Mutating a nanobody against a DUF5666 domain

The target is a DUF5666 domain-containing protein from the Terrabacteria group, and the sequence may be one domain of it. Its strands and loops pose a chemical problem: greasy side chains lie among charged ones, so a binder must cover the former without stranding the latter away from water.

Target sequence: MLPAQASDRDAAPVGRMTVEGSDIICRGVVVARGPNLIVVLDTGETRIIIIISATTRFHGFRASWAALQANDRVVIVGQANGDGTVAAREVQVIGVSR

Starting nanobody: QVQLVESGGGLVQAGGSLRLSCAASGFTSGIRLTHWYRQAPGKEREWVAAIFLRSGSAHYADSVKGRFTISRDNAKNTVYLQMNSLKPEDTAVYYCNVDAQLSRNRQKSYWGQGTQVTVSS

Predicted complex (target, then binder):
Amino acid sequence: MLPAQASDRDAAPVGRMTVEGSDIICRGVVVARGPNLIVVLDTGETRIIIIISATTRFHGFRASWAALQANDRVVIVGQANGDGTVAAREVQVIGVSR
Amino acid sequence: QVQLVESGGGLVQAGGSLRLSCAASGFTSGIRLTHWYRQAPGKEREWVAAIFLRSGSAHYADSVKGRFTISRDNAKNTVYLQMNSLKPEDTAVYYCNVDAQLSRNRQKSYWGQGTQVTVSS
């Protein structure tokens, strides 16, 4: 299912992310925020920088960028940017801390 | 034998500047991404900034954006954190952390020993 993730696209992030067609799927925990990004620690213990834009949709336990918090568990669907970051189209918040 | 050595920490008054260095050696596989983290006494470790070494793309936490600049010198295998307009709340041990590419689908994360930054009021 994922034989060509890193070798097929130089820009594809590595770690435990999966590829579904042209999409990158990243599962993990939010460990940091910047102005338009989050850092996610994925299930393979790789830190992935996720770029958030005005068109990024939020679902699940948090419905907006403003509501997203550190330690939230997320599933991110997006595309590789070529520099190793992932441009998020969707962020599903599947678990929250208090 | 992989080594990461942070340096450049010290005592500085609020409003001052410091430049931290993270010198990497022994990495036969390329380093993909270098981060800076910090940990103040009694607090959880906090991500500060990261740079992709190939592209130079740099990213920052909200708390430091506009005051800190991460940069690289690939010829020296060294990543820098320029810290300006320092505040007492920036007081922490600063750690560099690298993600190295071991194979096409495998990365490994390595940590330095840390360098103390103390900002007095």
């Amino acid at each position: 299912m994922l034989p060509a993730q890193a070798s097929d696209r130089d820009a594809a992030p590595v770690g435990r992310m999966t590829v579904e067609g042209s999409d990158i799927i990243c599962r993990g925990v939010v460990v940091a925020r910047g102005p338009n990004l989050i850092v996610v620690l994925d299930t393979g213990e790789t830190r992935i920088i996720i770029i958030i834009s005005a068109t990024t949709r939020f679902h699940g336990f948090r419905a907006s960028w403003a509501a997203l918090q550190a330690n939230d568990r997320v599933v991110i669907v997006g595309q590789a940017n070529g520099d190793g970051t992932v441009a998020a189209r969707e962020v599903q918040v599947i678990g929250v801390s208090r | 034998q992989v080594q990461l050595v942070e340096s450049g920490g010290g005592l500085v008054q609020a409003g001052g500047s410091l430049r931290l260095s993270c010198a990497a050696s022994g990495f036969t596989s390329g380093i993909r991404l270098t981060h800076w983290y910090r940990q103040a006494p009694g607090k959880e470790r906090e991500w500060v900034a990261a740079i992709f070494l190939r592209s130079g793309s740099a990213h920052y936490a909200d708390s430091v954006k506009g005051r800190f600049t991460i940069s690289r010198d690939n010829a020296k295998n060294t990543v820098y954190l320029q810290m300006n307009s320092l505040k007492p709340e920036d007081t922490a041990v600063y750690y560099c952390n690298v993600d190295a590419q071991l194979s096409r689908n495998r990365q490994k994360s390595y940590w330095g020993q840390g360098t103390q930054v103390t900002v007095s009021s």

All structures are computed, and every verdict on binding comes from a predicted score for the interface, not from measurement. Numbering runs sequentially along each chain, without an antibody scheme. Mutations are always the binder's, and CDR1 to CDR3 are its binding loops. Each trial is compared with the current lead, initially the starting nanobody, which the model cannot place on the target with confidence.

Trial 1. What does R32K/S55P/N105P, one mutation per loop, do? Prediction: The variant binds more weakly. CDR1 keeps its charge while prolines restrict the other loops, but no dependable pose appears, so no contact explains the drop.

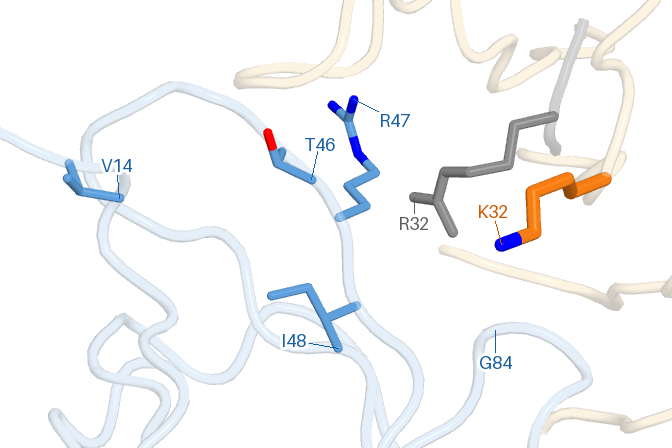
R32K near target V14, T46 and R47, with the old side chain gray, the new one orange and target residues blue. Dashes in these pictures mark polar contacts in a single prediction; the text goes by what most predictions agree on, which may be fewer bonds.

Trial 2. How does S55D/S109K fare? Prediction: The effect is negative. An acid in CDR2 and a base in CDR3 replace small hydroxyl groups, and the placement stays uncertain.

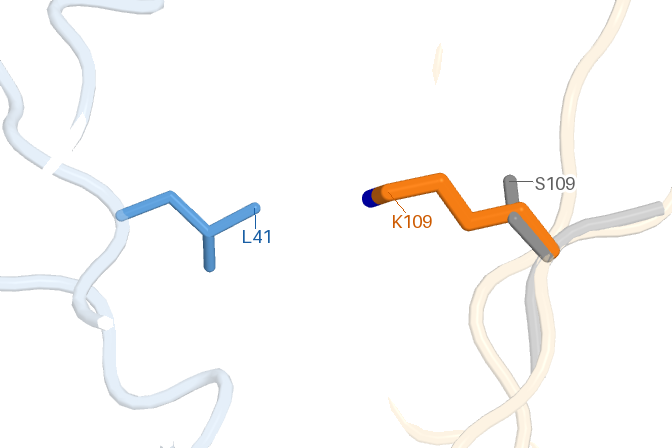
S109K near target L41, with the old binder laid onto the new pose.

Trial 3. What follows from H59K/N97E/R104M? Prediction: It is inferior by the score. CDR2 gains a positive charge and CDR3 becomes more negative, with no reliable contacts to interpret.

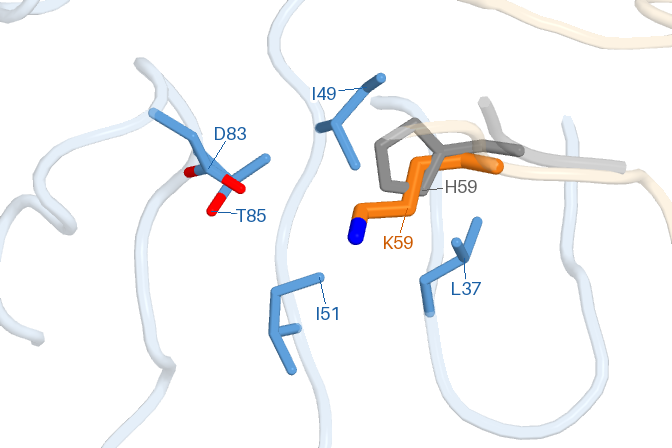
H59K near target L37, I49 and T85.

Trial 4. What about D99Y/Q107G/S109E, all in CDR3? Prediction: These mutations destabilize the complex. The loop's acid moves and a ring and a glycine enter, but docking remains unresolved.

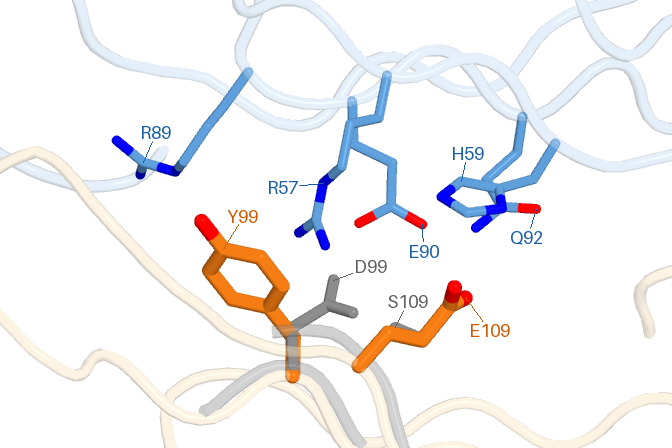
D99Y and S109E near target R57, H59 and R89, with the old binder laid onto the new pose.

Trial 5. How does R32K/R104K/N105G compare? Prediction: Binding is weaker. The lysines preserve charge in CDR1 and CDR3 and glycine adds flexibility, yet no definite pose emerges.

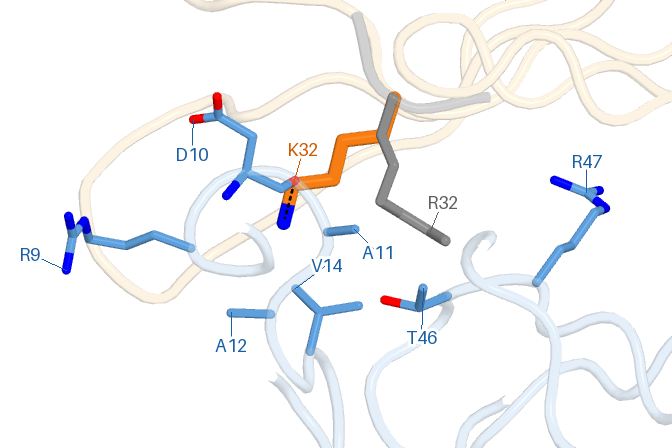
R32K near target R9, D10, V14 and T46.

Trial 6. What does R54Y/S55E do in CDR2? Prediction: Its effect is negative. The loop trades a base for a bulky ring and gains an acid, again without a trustworthy pose.

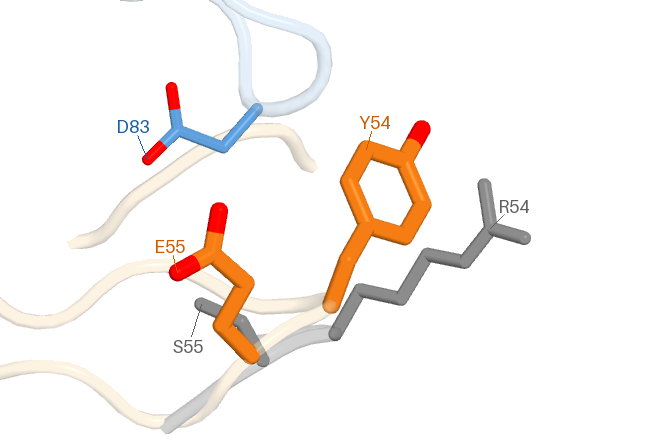
R54Y and S55E near target D83, with the old binder laid onto the new pose.

Trial 7. And D99E/R104Y in CDR3? Prediction: The pair destabilizes the complex. One mutation lengthens an acid and the other removes a positive charge, but the placement is too uncertain to blame either.

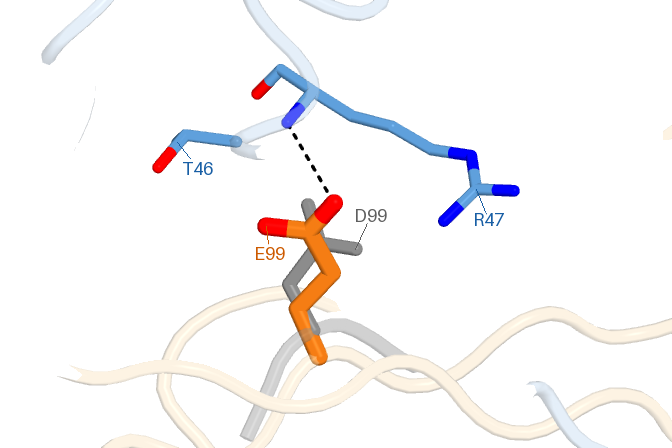
D99E near target T46 and R47, with the old binder laid onto the new pose.

Trial 8. What comes of R32I/F52N/H59M? Prediction: The variant is inferior by the score. CDR1 loses a charge and CDR2 two rings, and the binder remains unplaced.

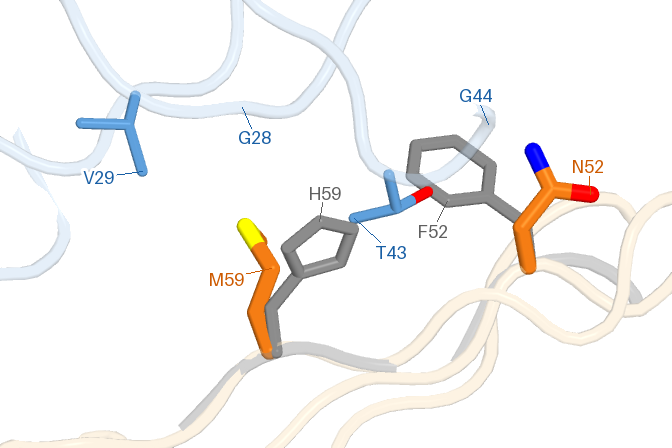
F52N and H59M near target V29 and T43, with the old binder laid onto the new pose.

Trial 9. How does R32Q/S55D perform? Prediction: It binds more weakly. Both mutations lower the net charge, in CDR1 and CDR2, without settling the pose.

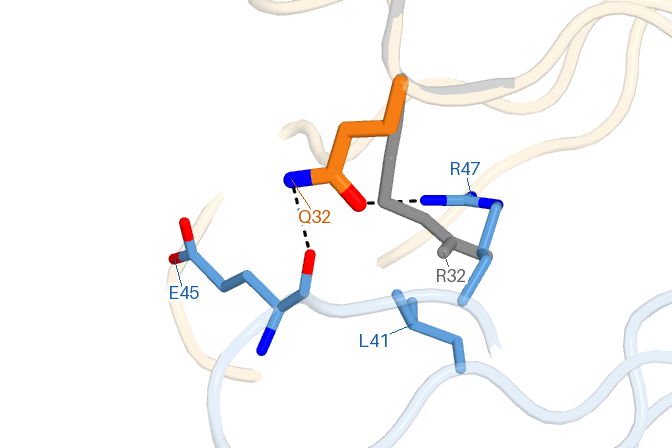
R32Q near target L41, E45 and R47, with the old binder laid onto the new pose.

Trial 10. What is the effect of S55L/S57Y/N105S? Prediction: It is negative. Two CDR2 serines grow bulky and a CDR3 side chain shrinks, with no credible interface to show why this costs.

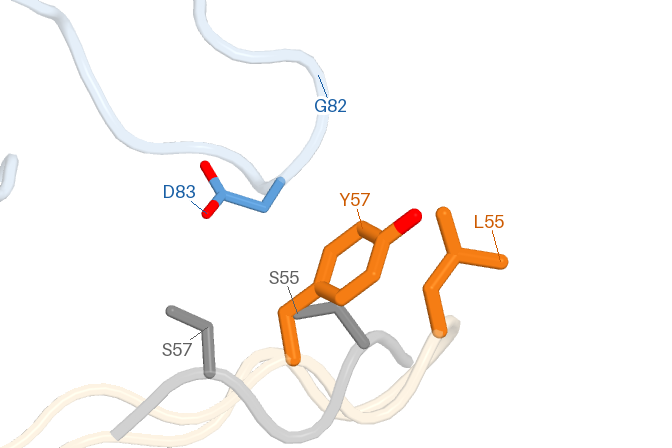
S55L and S57Y near target G82 and D83.

Trial 11. Where does L33P/D99N/S109G leave the design? Prediction: The complex is destabilized. Proline constrains CDR1 while CDR3 loses an acid and a hydroxyl. The pose is still doubtful, and the starting nanobody remains the current lead.

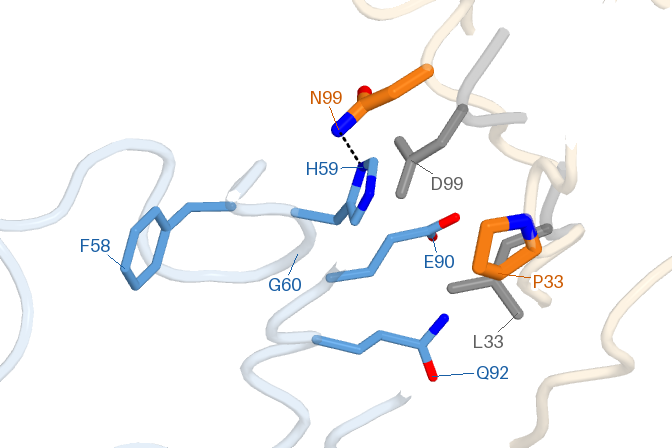
L33P and D99N near target F58, H59 and E90, with the old binder laid onto the new pose.

Trial 12. What does G30S/L33M/R54G do? Prediction: It stabilizes the complex greatly and becomes the current lead. A confident pose now appears. In CDR1, S30 hydrogen-bonds to target R9, and M33 lies against target R47 and I49. In CDR2, G54 grazes target D10. Flexible methionine may fit that surface better than leucine, and glycine may relieve crowding or permit a tighter turn, but the three contributions cannot be separated.

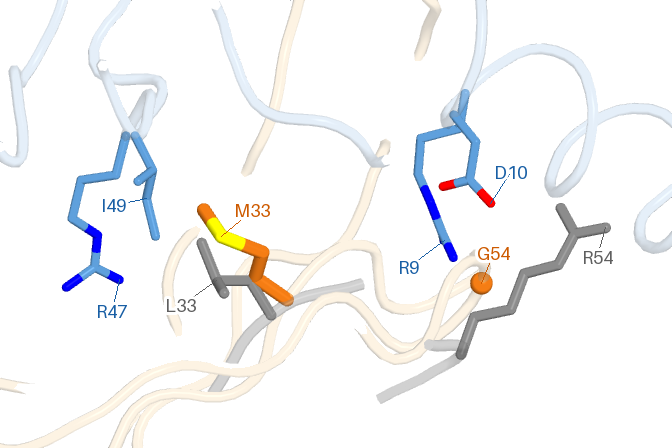
L33M and R54G near target R9, D10, R47 and I49.

Trial 13. How does G54T/S55N in CDR2 compare? Prediction: Binding is far weaker. In the current lead, G54 skims target D10, while S55 makes a backbone hydrogen bond to D10, rests on target D83 and hydrogen-bonds to its backbone. The variant has no reliable pose, which suggests that this turn has little room for larger residues.

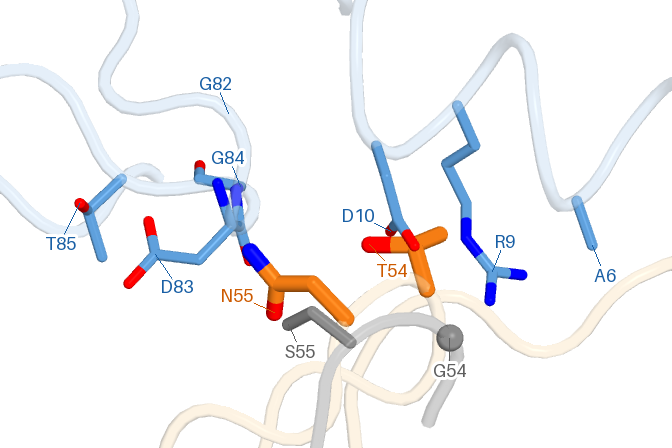
G54T and S55N near target D10 and D83, with the variant laid onto the earlier pose.

Trial 14. What happens with A100L/N105D in CDR3? Prediction: The effect is about neutral, and neither is kept. Position 100 has no lasting target contact either way, and D105 sits more fully against target G15 than asparagine does. That may be offset by losses elsewhere: the S30 hydrogen bond and Q101 packing with target R9, and the S109 hydrogen bond to target R47.

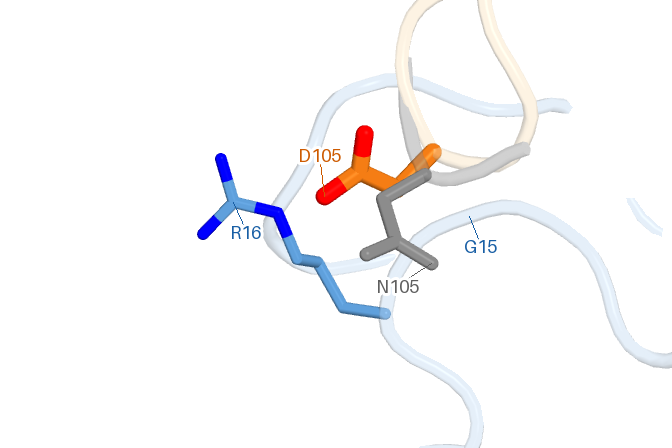
N105D near target G15 and R16.

Trial 15. What about N97V/R106E, also in CDR3? Prediction: It is superior by the score, and both mutations carry forward. N97 hydrogen-bonds to target R47, whereas V97 only brushes it. Position 106 has no persistent contact before or after, and binder Q101 loses its packing on target R9. The contacts do not explain the gain, though valine's strand preference or less positive charge near the target's arginines might.

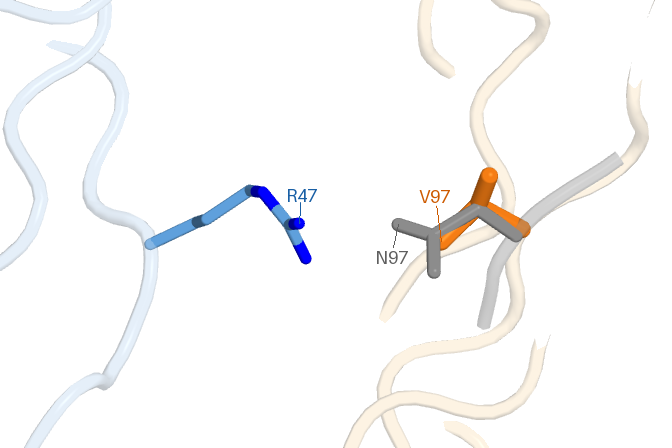
N97V near target R47.

Trial 16. What does T28V/L53T/A100L, spread over the three loops, do? Prediction: The variant binds more tightly and becomes the current lead. None of these positions steadily touches the target before or after. Elsewhere, binder R32 gains packing on target V14 and a hydrogen bond to target T46, and framework D62 forms a backbone-to-backbone hydrogen bond with target R33. Binder M33 leaves target R47, and binder R104 loses its backbone bond to target G15. The benefit is probably indirect, through loop shape, and no single mutation can be credited.

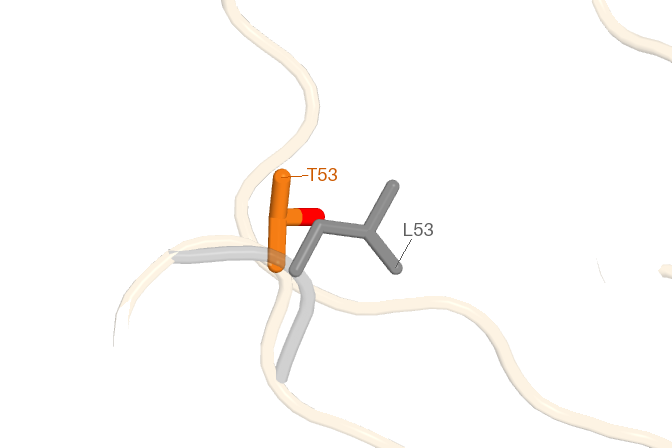
L53T, with no target residue close enough to be drawn.

Trial 17. How does R32N/Q107G fare? Prediction: It severely destabilizes the complex. In the current lead, R32 of CDR1 lies on target V14 and hydrogen-bonds to target T46 and the R47 backbone, while Q107 of CDR3 covers target G15 and T46. The pose becomes uncertain, plausibly because the shorter replacements cannot reach this patch.

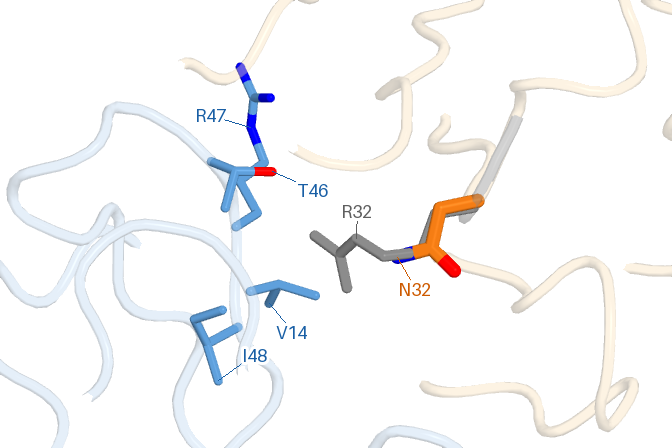
R32N near target V14, T46 and R47, with the variant laid onto the earlier pose.

Trial 18. What follows from F52W/S55D/S57V in CDR2? Prediction: The effect is strongly negative. Binder F52 fits against target I49, G84 and T85, and both serines touch and hydrogen-bond to target D83, S55 through that residue's backbone. No confident pose survives. Tryptophan may be too large, aspartate may repel D83, and valine has no hydroxyl to offer.

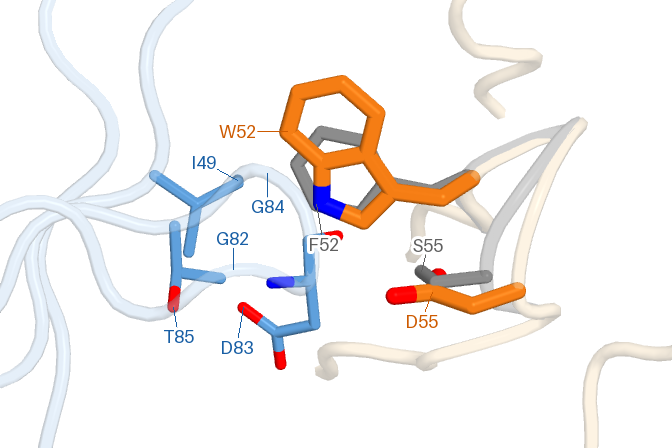
F52W and S55D near target I49, D83 and T85, with the variant laid onto the earlier pose.

Trial 19. What does H35Y/D99Q do? Prediction: The variant is far inferior by the score. In the current lead, H35 of CDR1 presses against target R47, and D99 of CDR3 forms a salt bridge with it. Neutral glutamine cannot pair that charge and tyrosine may crowd the arginine, so either could account for the loss of a definite pose.

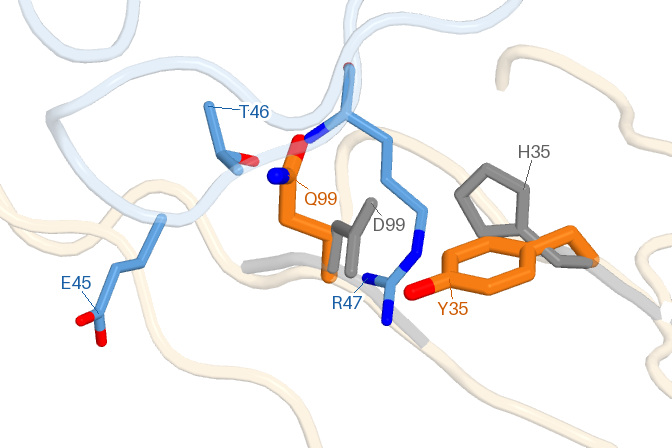
H35Y and D99Q near target E45, T46 and R47, with the variant laid onto the earlier pose.

The best design overall comes from trial 16 and carries T28V/G30S/L33M/L53T/R54G/N97V/A100L/R106E. It has a confident modelled interface and is predicted to bind far more tightly than the start.

Final nanobody: QVQLVESGGGLVQAGGSLRLSCAASGFVSSIRMTHWYRQAPGKEREWVAAIFTGSGSAHYADSVKGRFTISRDNAKNTVYLQMNSLKPEDTAVYYCVVDLQLSRNEQKSYWGQGTQVTVSS

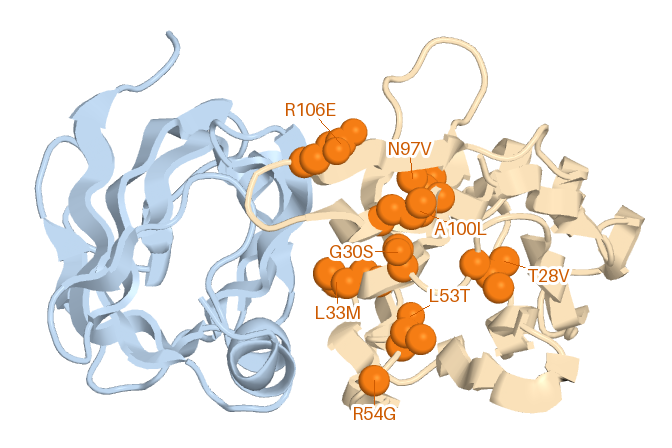
The whole final complex, with the target pale blue, the binder pale orange and side chains that differ from the start as orange spheres.

What does this target want? The predictions favor surrounding target R47 with an acid at binder 99, packing from H35 and framework Y37, and hydrogen bonds from Y37 and S109. They favor long polar side chains, binder R32, Q101 and Q107, over target V14, G15 and T46. Binder M33, F52 and H59 supply nonpolar or ring surfaces around target I49, while framework W47 covers target A32, L37 and V39. Framework D62 and K65 meet the target's R33 to P35 stretch. Near target D83, the preference is for a compact turn, with glycine at binder 54 and small hydroxyl side chains at 55 and 57.

The predictions disfavor enlarging that turn, placing an acid beside target D83, shortening binder 32 and 107, neutralizing 99, and putting larger rings at 35 or 52. Every trial combines mutations, so each of these single-position preferences remains an inference.